# Fitting a minibinder to a bacterial aspartyl-tRNA amidotransferase

The target was a bacterial protein annotated as an aspartyl-tRNA amidotransferase, possibly just one domain of it. Its binding site was a mostly helical surface, with exposed phenylalanines set among polar and positively charged side chains.

Target sequence: MLQDQIDNDYKKAMLEKNQVKSSTVSFLRAQIKNVIIDKKTDKLPDVEVIAIIKKQVKQRQDSIEQFGKGGRTDLVEKEKAELNILLSYLPAEMLETDLKGIVEAAVKEAQATGVKDMGKVMKVLLPQVAGKADSKRVSDLVKEILSRM

The starting design was a 69-residue minibinder that met this surface with two helices: SKEEIEAVLNALERILRQLGARYEVVNIAYREYGDIDDLKELFAIQEERDYYLEEFIKYRRLLEEVERQ

Structure prediction before any mutation:
Amino acid sequence: MLQDQIDNDYKKAMLEKNQVKSSTVSFLRAQIKNVIIDKKTDKLPDVEVIAIIKKQVKQRQDSIEQFGKGGRTDLVEKEKAELNILLSYLPAEMLETDLKGIVEAAVKEAQATGVKDMGKVMKVLLPQVAGKADSKRVSDLVKEILSRM
Amino acid sequence: SKEEIEAVLNALERILRQLGARYEVVNIAYREYGDIDDLKELFAIQEERDYYLEEFIKYRRLLEEVERQ
């Protein structure tokens, strides 16, 4: 169970006094507890834990962009370290259906109407898929979806 | 620039909001079960919140200076 692994990693990080890991895993544990309280359940299946992790990945990516825009490279590096810890819990590549959904949302957000808009779509999409999906696979899927429009 | 300061403020506000929500969840668990690890977590969250609040105040002042120009 991924939730059990996360709980064990938190206790291990606290014992090792690894503050970056314990802080990052603590954010994740708090989000899991919040969902457990709402659903009145004891544990979450791995698919729901992965969804929580993906949300936290997105939030770290947003912070990296914003701190970078403001020249705060110290905070960028802190957020990147936390991002890498979160990514270690995810599969190396997304399932095809998950990636397709993300690409379709990016096409809508970019207001793309055809293959000529591929650059606009990739600009929206890349922060969301960086480190989680093969870039050729991403670009091929974007081109496929845009060509059907 | 104003846009750069606003970007940092947006990130700081999001982090502060998440720390507040995290504090509440851990506090409820600590009050119910009394686990010492949850108490240590509450102290760690507060230290982190203090750091980001100081940064937020600093950038709020920077934004006010820029808007005066």

All structures and binding outcomes here were computed, and none was measured in an experiment. Each candidate made a few replacements in the template, meaning the best design so far, and these were carried forward only if it became the new template. Residues belong to the binder unless marked as the target's.

## The phenylalanine patches and their polar surroundings

Given p.Ile15Thr, p.Tyr52Phe and p.Tyr59Gln, the first candidate was expected to fall short of the template in binding. Ile15, on the first helix, had rested against target Phe67, while Tyr52 and Tyr59, on the second, had hydrogen-bonded to target Lys78 and Arg72. No reliable pose emerged. Threonine offers less nonpolar surface and phenylalanine lacks tyrosine's hydroxyl, so both helices may have suffered.

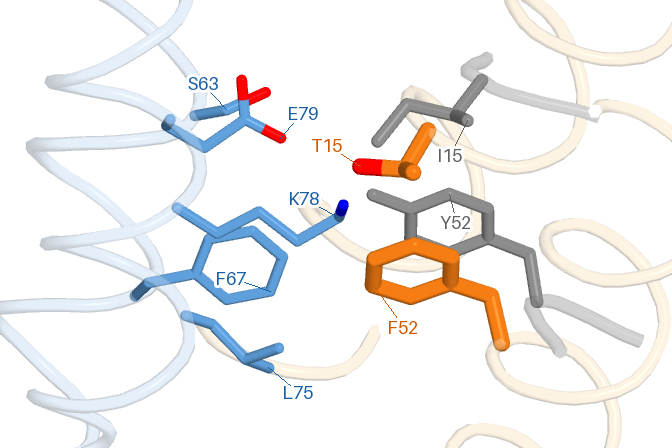
The p.Tyr52Phe and p.Ile15Thr sites with target Phe67, Leu75 and Lys78, showing old side chains in gray, new ones in orange and target residues in blue. Here and below, any dashes link polar atoms that lie close in one sampled model; a bond that most other predictions lack is treated as absent in the text.

Together, p.Glu4Asp, p.Val8Lys and p.Ile15Phe were predicted to weaken binding greatly. Glu4 had touched target Lys69, and Val8 and Ile15 had both lain against target Phe67. The new complex was uncertain, but a charge and a bulkier ring plausibly fitted that nonpolar patch poorly.

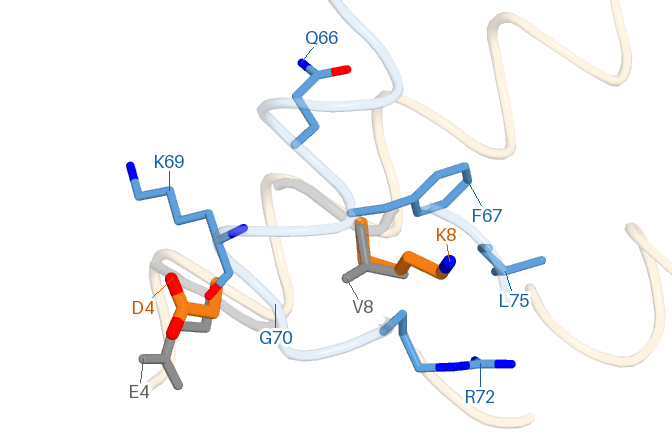
The p.Val8Lys and p.Glu4Asp replacements, laid onto the template's pose near target Phe67, Lys69 and Gly70.

For p.Val8Met, p.Glu41Arg and p.Glu48Asp, the computed binding verdict was much worse. Val8 had sat against target Phe67 and Gly70, Glu41 had hydrogen-bonded to target Tyr10 and Ser26, and Glu48 had formed a salt bridge with target Lys78. Without a dependable structure, added bulk, reversed charge and shortened reach all remained possible causes.

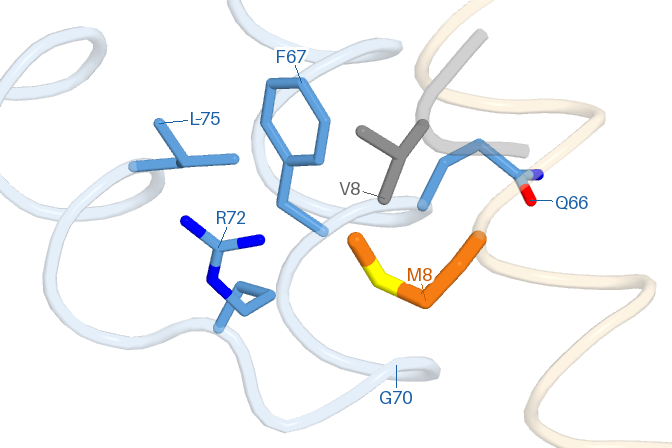
The p.Val8Met site beside target Phe67 and Gly70.

Our model estimated that p.Glu4Asp, p.Ala11Glu and p.Arg22Phe sharply diminished binding. Besides shortening the side chain at target Lys69, these put a charge where little Ala11 had nestled against target Gln66 and Phe67. Phenylalanine also could not reproduce Arg22's hydrogen bond to target Ser26. Any of these might have mattered, as the binder could not be placed reliably.

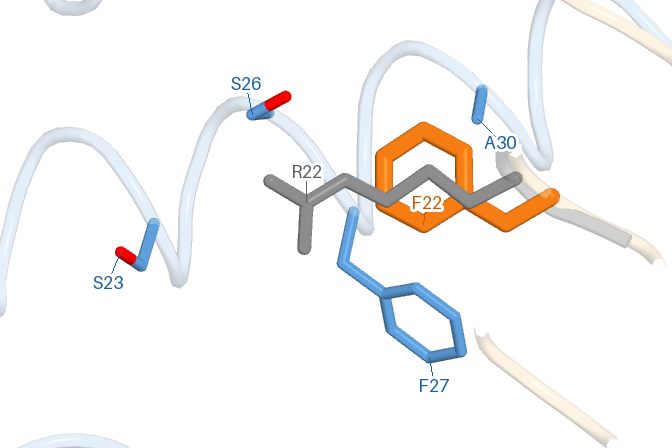
The p.Arg22Phe site with target Ser26, Phe27 and Ala30.

When p.Ile15Leu and p.Glu55His were applied, binding was expected to weaken severely. Leucine kept the greasy character facing target Phe67 but moved the branch point, while histidine removed the negative charge that had paired with target Arg72. The pose was unresolved, leaving the lost charge a plausible but unproven explanation.

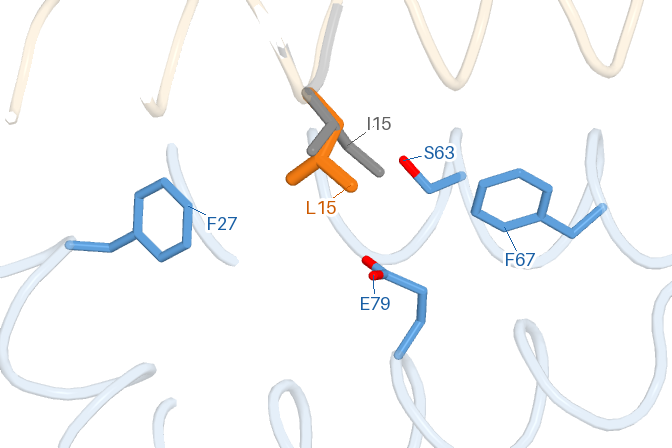
The p.Ile15Leu replacement, overlaid on the template's pose near target Phe27 and Phe67.

Relative to the template, p.Arg22Val and p.Tyr52Asp were predicted to strongly disfavor complex formation. Arg22 had stretched across target Ser26, Phe27 and Ala30, and Tyr52 had reached target Lys78. Both new side chains were perhaps too short for those roles, though there was no trustworthy arrangement to inspect.

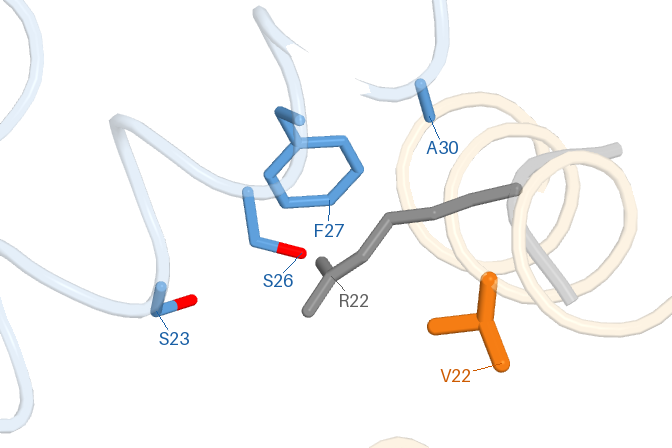
The p.Arg22Val replacement, laid onto the template's pose by target Ser26, Phe27 and Ala30.

## From target Lys33 to target Arg72

Given p.Gln18Gly and p.Ala29Met, the candidate was expected to far surpass the template in binding. Glycine gave up Gln18's hydrogen bond to target Gln59 and most of its contact with target Phe27. Farther along the first helix, methionine lay against target Lys33, which alanine had only grazed. Lysine's long hydrocarbon stem can make a good partner for a flexible nonpolar side chain.

Elsewhere, Asp35 gained a salt bridge to target Lys11 and Asp37 engaged target Tyr10 and Met14, while Glu41 lost its hydrogen bond to that tyrosine. The turn between the binder's helices may have seated better, although neither replacement could be credited alone. Both were carried into the new template.

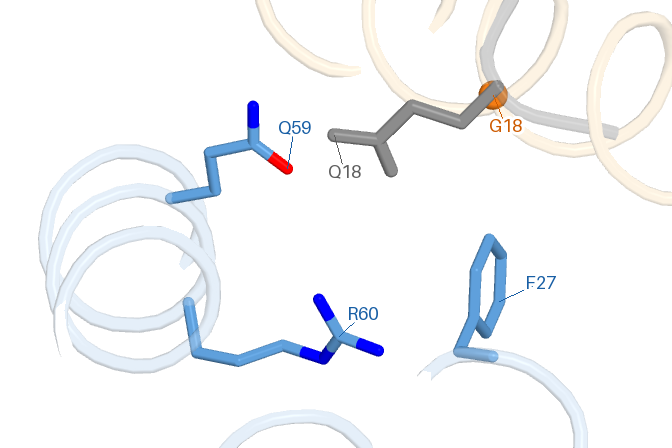
The p.Gln18Gly site with target Phe27 and Gln59.

The pair p.Asp38Ser and p.Glu55Lys was predicted to weaken binding drastically. On the second helix, Asp38 had bonded with target Tyr10 and Arg29, and Glu55 with target Arg72. No clear pose resulted, but removing one negative charge and reversing another probably spoiled the match to those arginines.

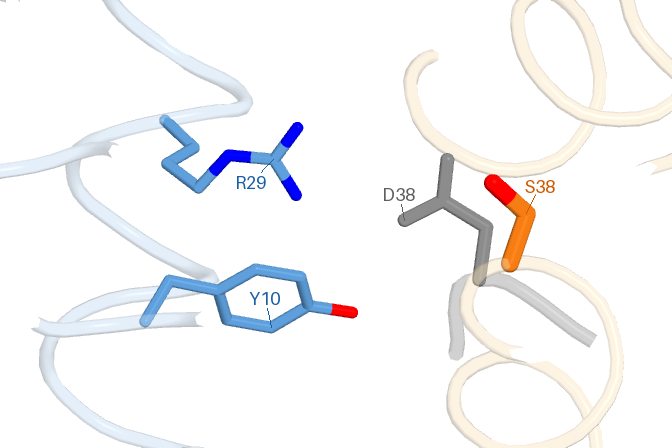
The p.Asp38Ser replacement, overlaid on the template's pose beside target Tyr10 and Arg29.

For p.Leu19Asp, p.Glu55Asp and p.Tyr59Phe, the predicted binding verdict was far worse. Leu19 had only brushed target Phe27, whereas Glu55 and Tyr59 had both held target Arg72. A shorter acid and a missing hydroxyl may have released that arginine, and aspartate is also a poor helix former. The modelled complex was too uncertain to say more.

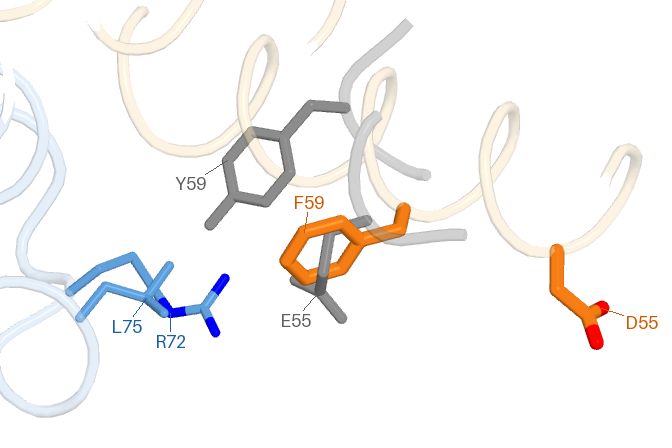
The p.Glu55Asp and p.Tyr59Phe replacements, laid onto the template's pose near target Arg72 and Leu75.

Our model estimated that p.Arg14Lys and p.Glu55Val diminished binding. Arg14 had hydrogen-bonded to target Ser63 and Gln66, and Glu55 had paired with target Arg72. The binder adopted a different pose in which neither new residue kept a steady contact, perhaps because lysine lacks arginine's broad hydrogen-bonding head and valine has no charge.

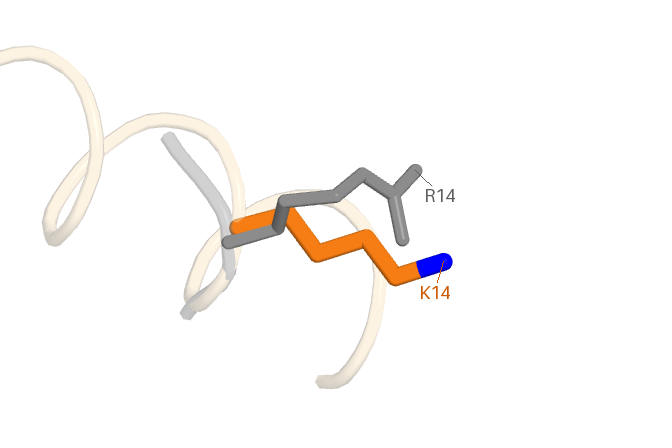
The p.Arg14Lys site, with the old binder laid onto the new pose and no target residue close enough to draw.

When p.Ala11Leu and p.Glu48Ala were applied, the hold on the target was expected to weaken greatly. Ala11 had fitted against target Ser63, Gln66 and Phe67, and Glu48 had paired with target Lys78. The pose changed again, leaving both positions without lasting partners. Crowding by leucine, loss of the salt bridge or both could have been responsible.

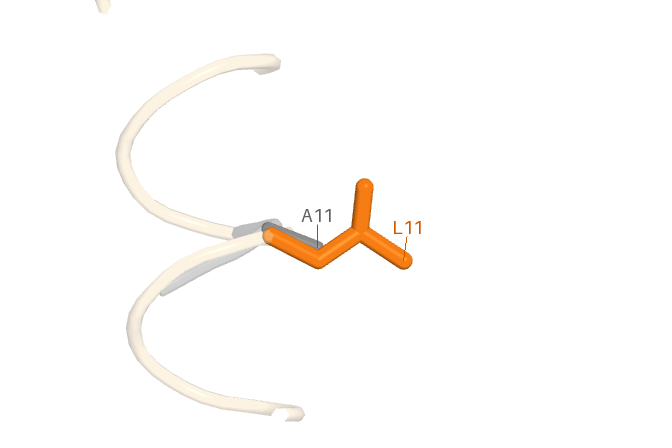
The p.Ala11Leu site, with the old binder overlaid on the new pose and no target residue in drawing range.

Relative to the template, p.Val26Thr, p.Tyr51Glu and p.Lys58Tyr were predicted to leave complex formation about the same. Position 26 still only skimmed target Ser26. Tyr51's hydrogen bond to target Arg72 disappeared, but so did Lys58's like charge near that arginine. Meanwhile, Tyr52 gained a hydrogen bond to target Lys78 and Tyr59 settled against target Arg72. Gains and losses may have cancelled, and the template stayed.

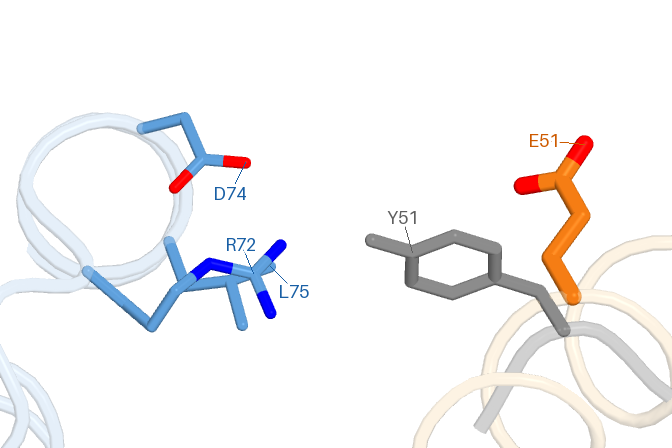
The p.Tyr51Glu site with target Arg72, Asp74 and Leu75.

## The first helix's binding face and its flanks

Given p.Glu4Lys, p.Arg14Gly and p.Lys40Glu, the candidate was expected to fall far short of the template in binding. Glu4 had leaned on target Lys69, Arg14 on target Gln59, and Lys40 on target Met14. No convincing pose was found. Glycine could not make Arg14's hydrogen bonds to target Ser63 and Gln66 and may have loosened the helix, while Lys4 risked repelling target Lys69.

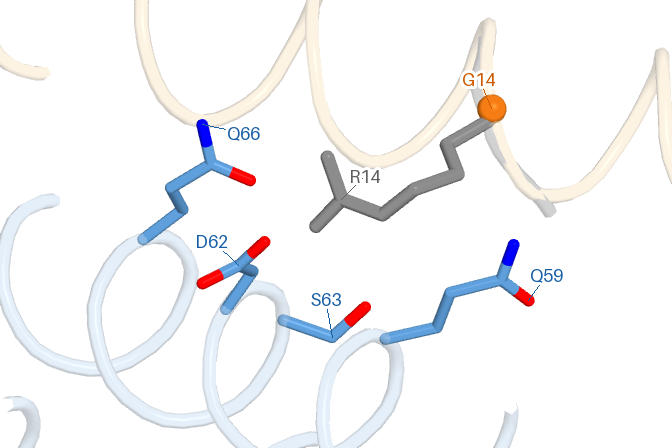
The p.Arg14Gly replacement, laid onto the template's pose by target Gln59, Ser63 and Gln66.

Combined, p.Ala11Asn, p.Leu12Pro and p.Arg22Gln were predicted to weaken binding severely. Ala11 and Leu12 had helped cover target Phe67, and in this template Arg22 had hydrogen-bonded to target Ser23. The new contacts could not be established. Proline, which interrupts a helix's backbone hydrogen bonds, was a natural suspect but was not tested alone.

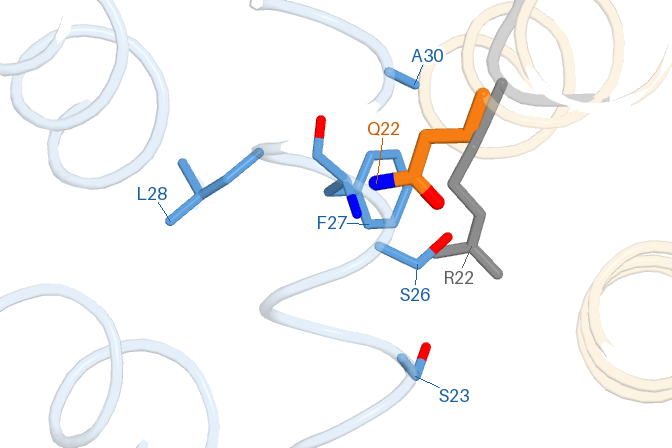
The p.Arg22Gln replacement, overlaid on the template's pose near target Ser23, Ser26 and Phe27.

For p.Glu32Asp and p.Tyr51Phe, the computed binding verdict was roughly steady. The shorter Asp32 lost the salt bridge to target Lys33, and Phe51 traded a hydrogen bond with target Arg72 for nonpolar contact with target Leu75. Arg22 also slipped off target Ala30. The lost contacts seemed dispensable or compensated for, and the template was retained.

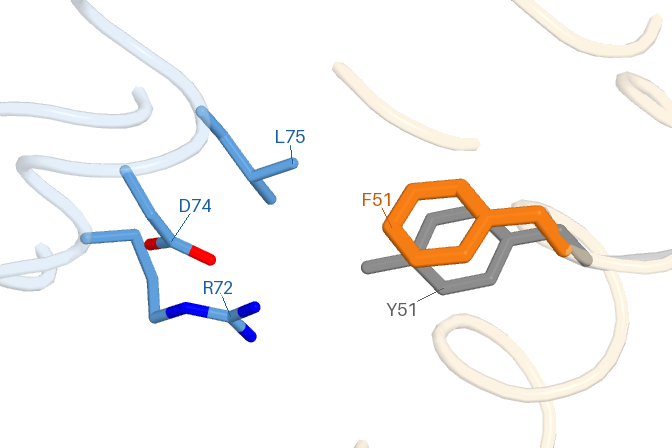
The p.Tyr51Phe site beside target Arg72 and Leu75.

Our model estimated that p.Ala11Phe, p.Ile15Leu and p.Glu48Ser greatly diminished binding. Ala11 and Ile15 had both met target Phe67, and Glu48 had bridged to target Lys78. Although the pose was unreliable, the result fitted the idea that position 11 had little spare room. Reshaping position 15 or losing the acid could also have contributed.

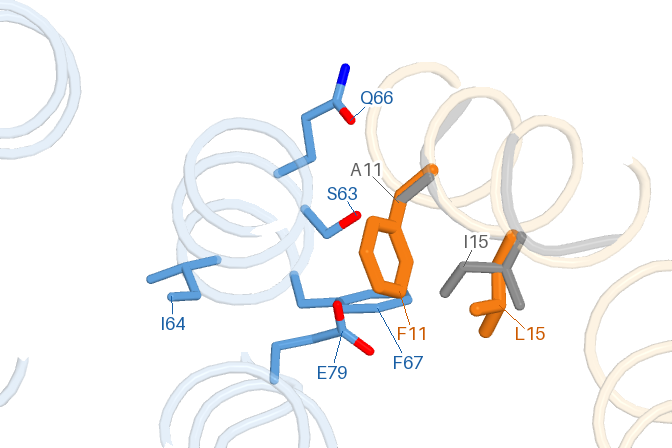
The p.Ala11Phe and p.Ile15Leu replacements, laid onto the template's pose near target Ser63, Gln66 and Phe67.

When p.Glu13Lys and p.Arg22Glu were applied, binding was expected to strengthen. Position 13 had no stable target contact before or after. Glu22 stayed against target Phe27 and Ala30, but exchanged arginine's hydrogen bonds with target Ser23 for bonds to target Ser26 and the backbone of target Phe27. An acid may have better suited this positively charged neighborhood, though an indirect contribution from Lys13 remained possible. Both replacements entered the template.

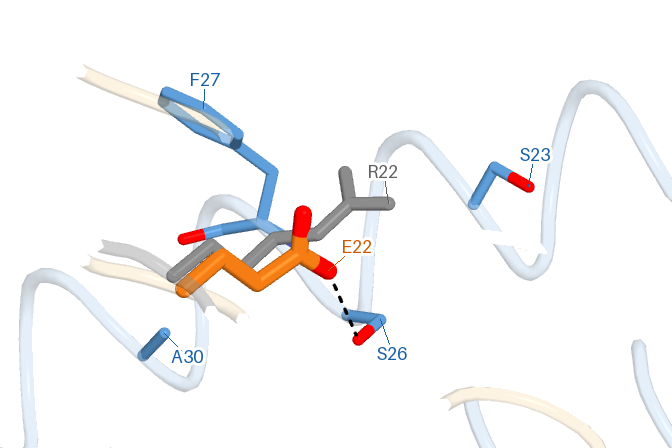
The p.Arg22Glu site with target Ser23, Ser26, Phe27 and Ala30.

Relative to that template, p.Leu12Ser and p.Val25Asp were predicted to heavily disfavor complex formation. Leu12 had pressed against target Phe67, and Val25 against target Ala30 and Asn34. No credible pose emerged. Polar groups are costly to strip of water, which probably made them poor substitutes in these nonpolar contacts.

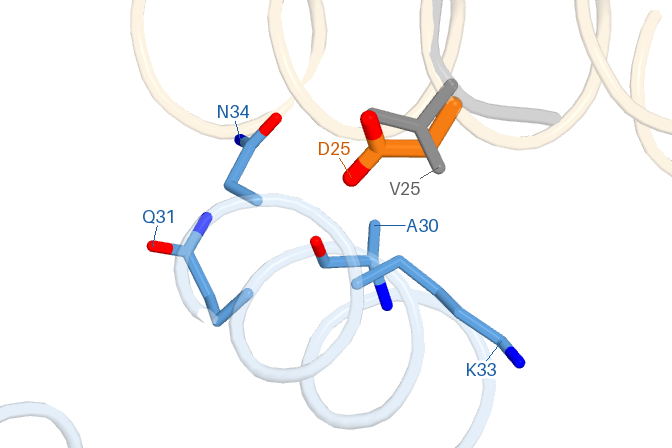
The p.Val25Asp replacement, overlaid on the template's pose by target Ala30, Lys33 and Asn34.

Given p.Ser1Gly, p.Leu12Phe and p.Gly18Asn, the candidate was expected to surpass the template in binding. Position 1 had no steady partner either way. Phe12 kept the contact with target Phe67 and also reached target Leu75, while Asn18 restored packing on target Phe27 and a hydrogen bond to target Gln59.

Elsewhere, Met29, Glu32 and Tyr52 picked up contacts with target Arg29, Lys33 and Leu75, respectively. Ala11 lost touch with target Ser63, and Lys58 no longer sat close to target Arg72. Fuller coverage around the target's phenylalanines may explain the gain, but the replacements were not separated. All three were kept.

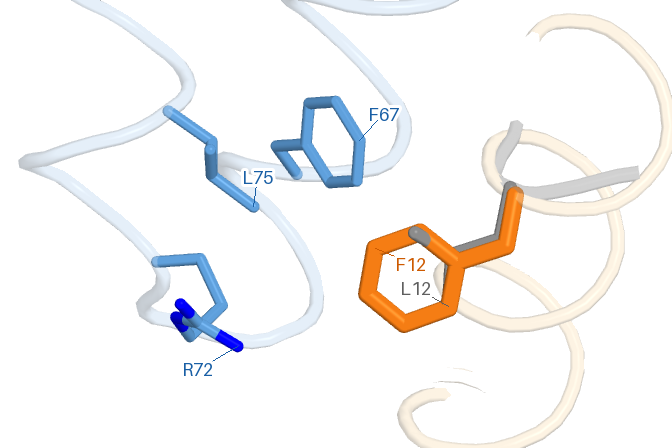
The p.Leu12Phe site with target Phe67, Arg72 and Leu75.

## The whole interface

That last candidate was the best overall, with a confidently modelled interface and far better predicted binding than the starting design. It differed from the start by p.Ser1Gly, p.Leu12Phe, p.Glu13Lys, p.Gln18Asn, p.Arg22Glu and p.Ala29Met.

Final sequence: GKEEIEAVLNAFKRILRNLGAEYEVVNIMYREYGDIDDLKELFAIQEERDYYLEEFIKYRRLLEEVERQ

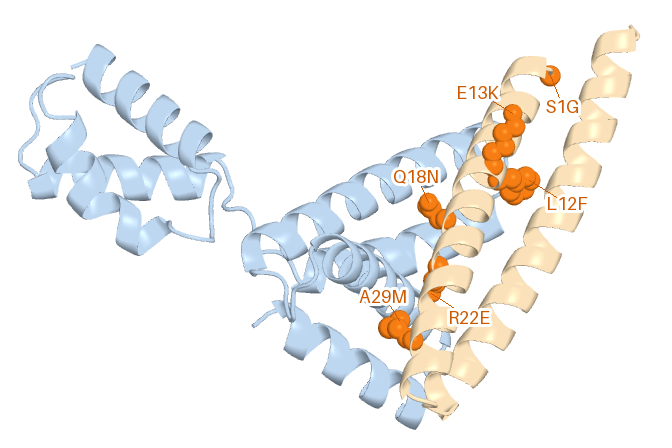
The final complex, with the target in pale blue, the binder in pale orange and side chains that differ from the start as orange spheres.

Because replacements always came in groups, the lessons for single positions are inferences. On the first helix, the predictions favored a nonpolar face around target Phe67: Val8, a small Ala11, a large hydrophobic residue such as Phe12, and Ile15. They favored hydrogen-bonding side chains next, with Arg14 at target Ser63 and Gln66 and Glu22 at target Ser26. Asn18 suited target Gln59, although glycine there also appeared in improved designs. Val25 and Met29 supplied nonpolar contact around target Ala30 and Lys33.

On the turn and second helix, the predictions favored acids facing the target's positive charges: Asp35 and Asp37 at target Lys11, Asp38 at target Arg29, Glu48 at target Lys78, and Glu55, supported by Tyr59, at target Arg72. Positions 26, 32, 51 and 58 appeared more forgiving. The predictions argued against enlarging Ala11, putting polar or charged groups on the nonpolar face, placing proline within the first helix, giving up Arg14, and shortening, neutralizing or reversing the acids at positions 38, 41, 48 and 55.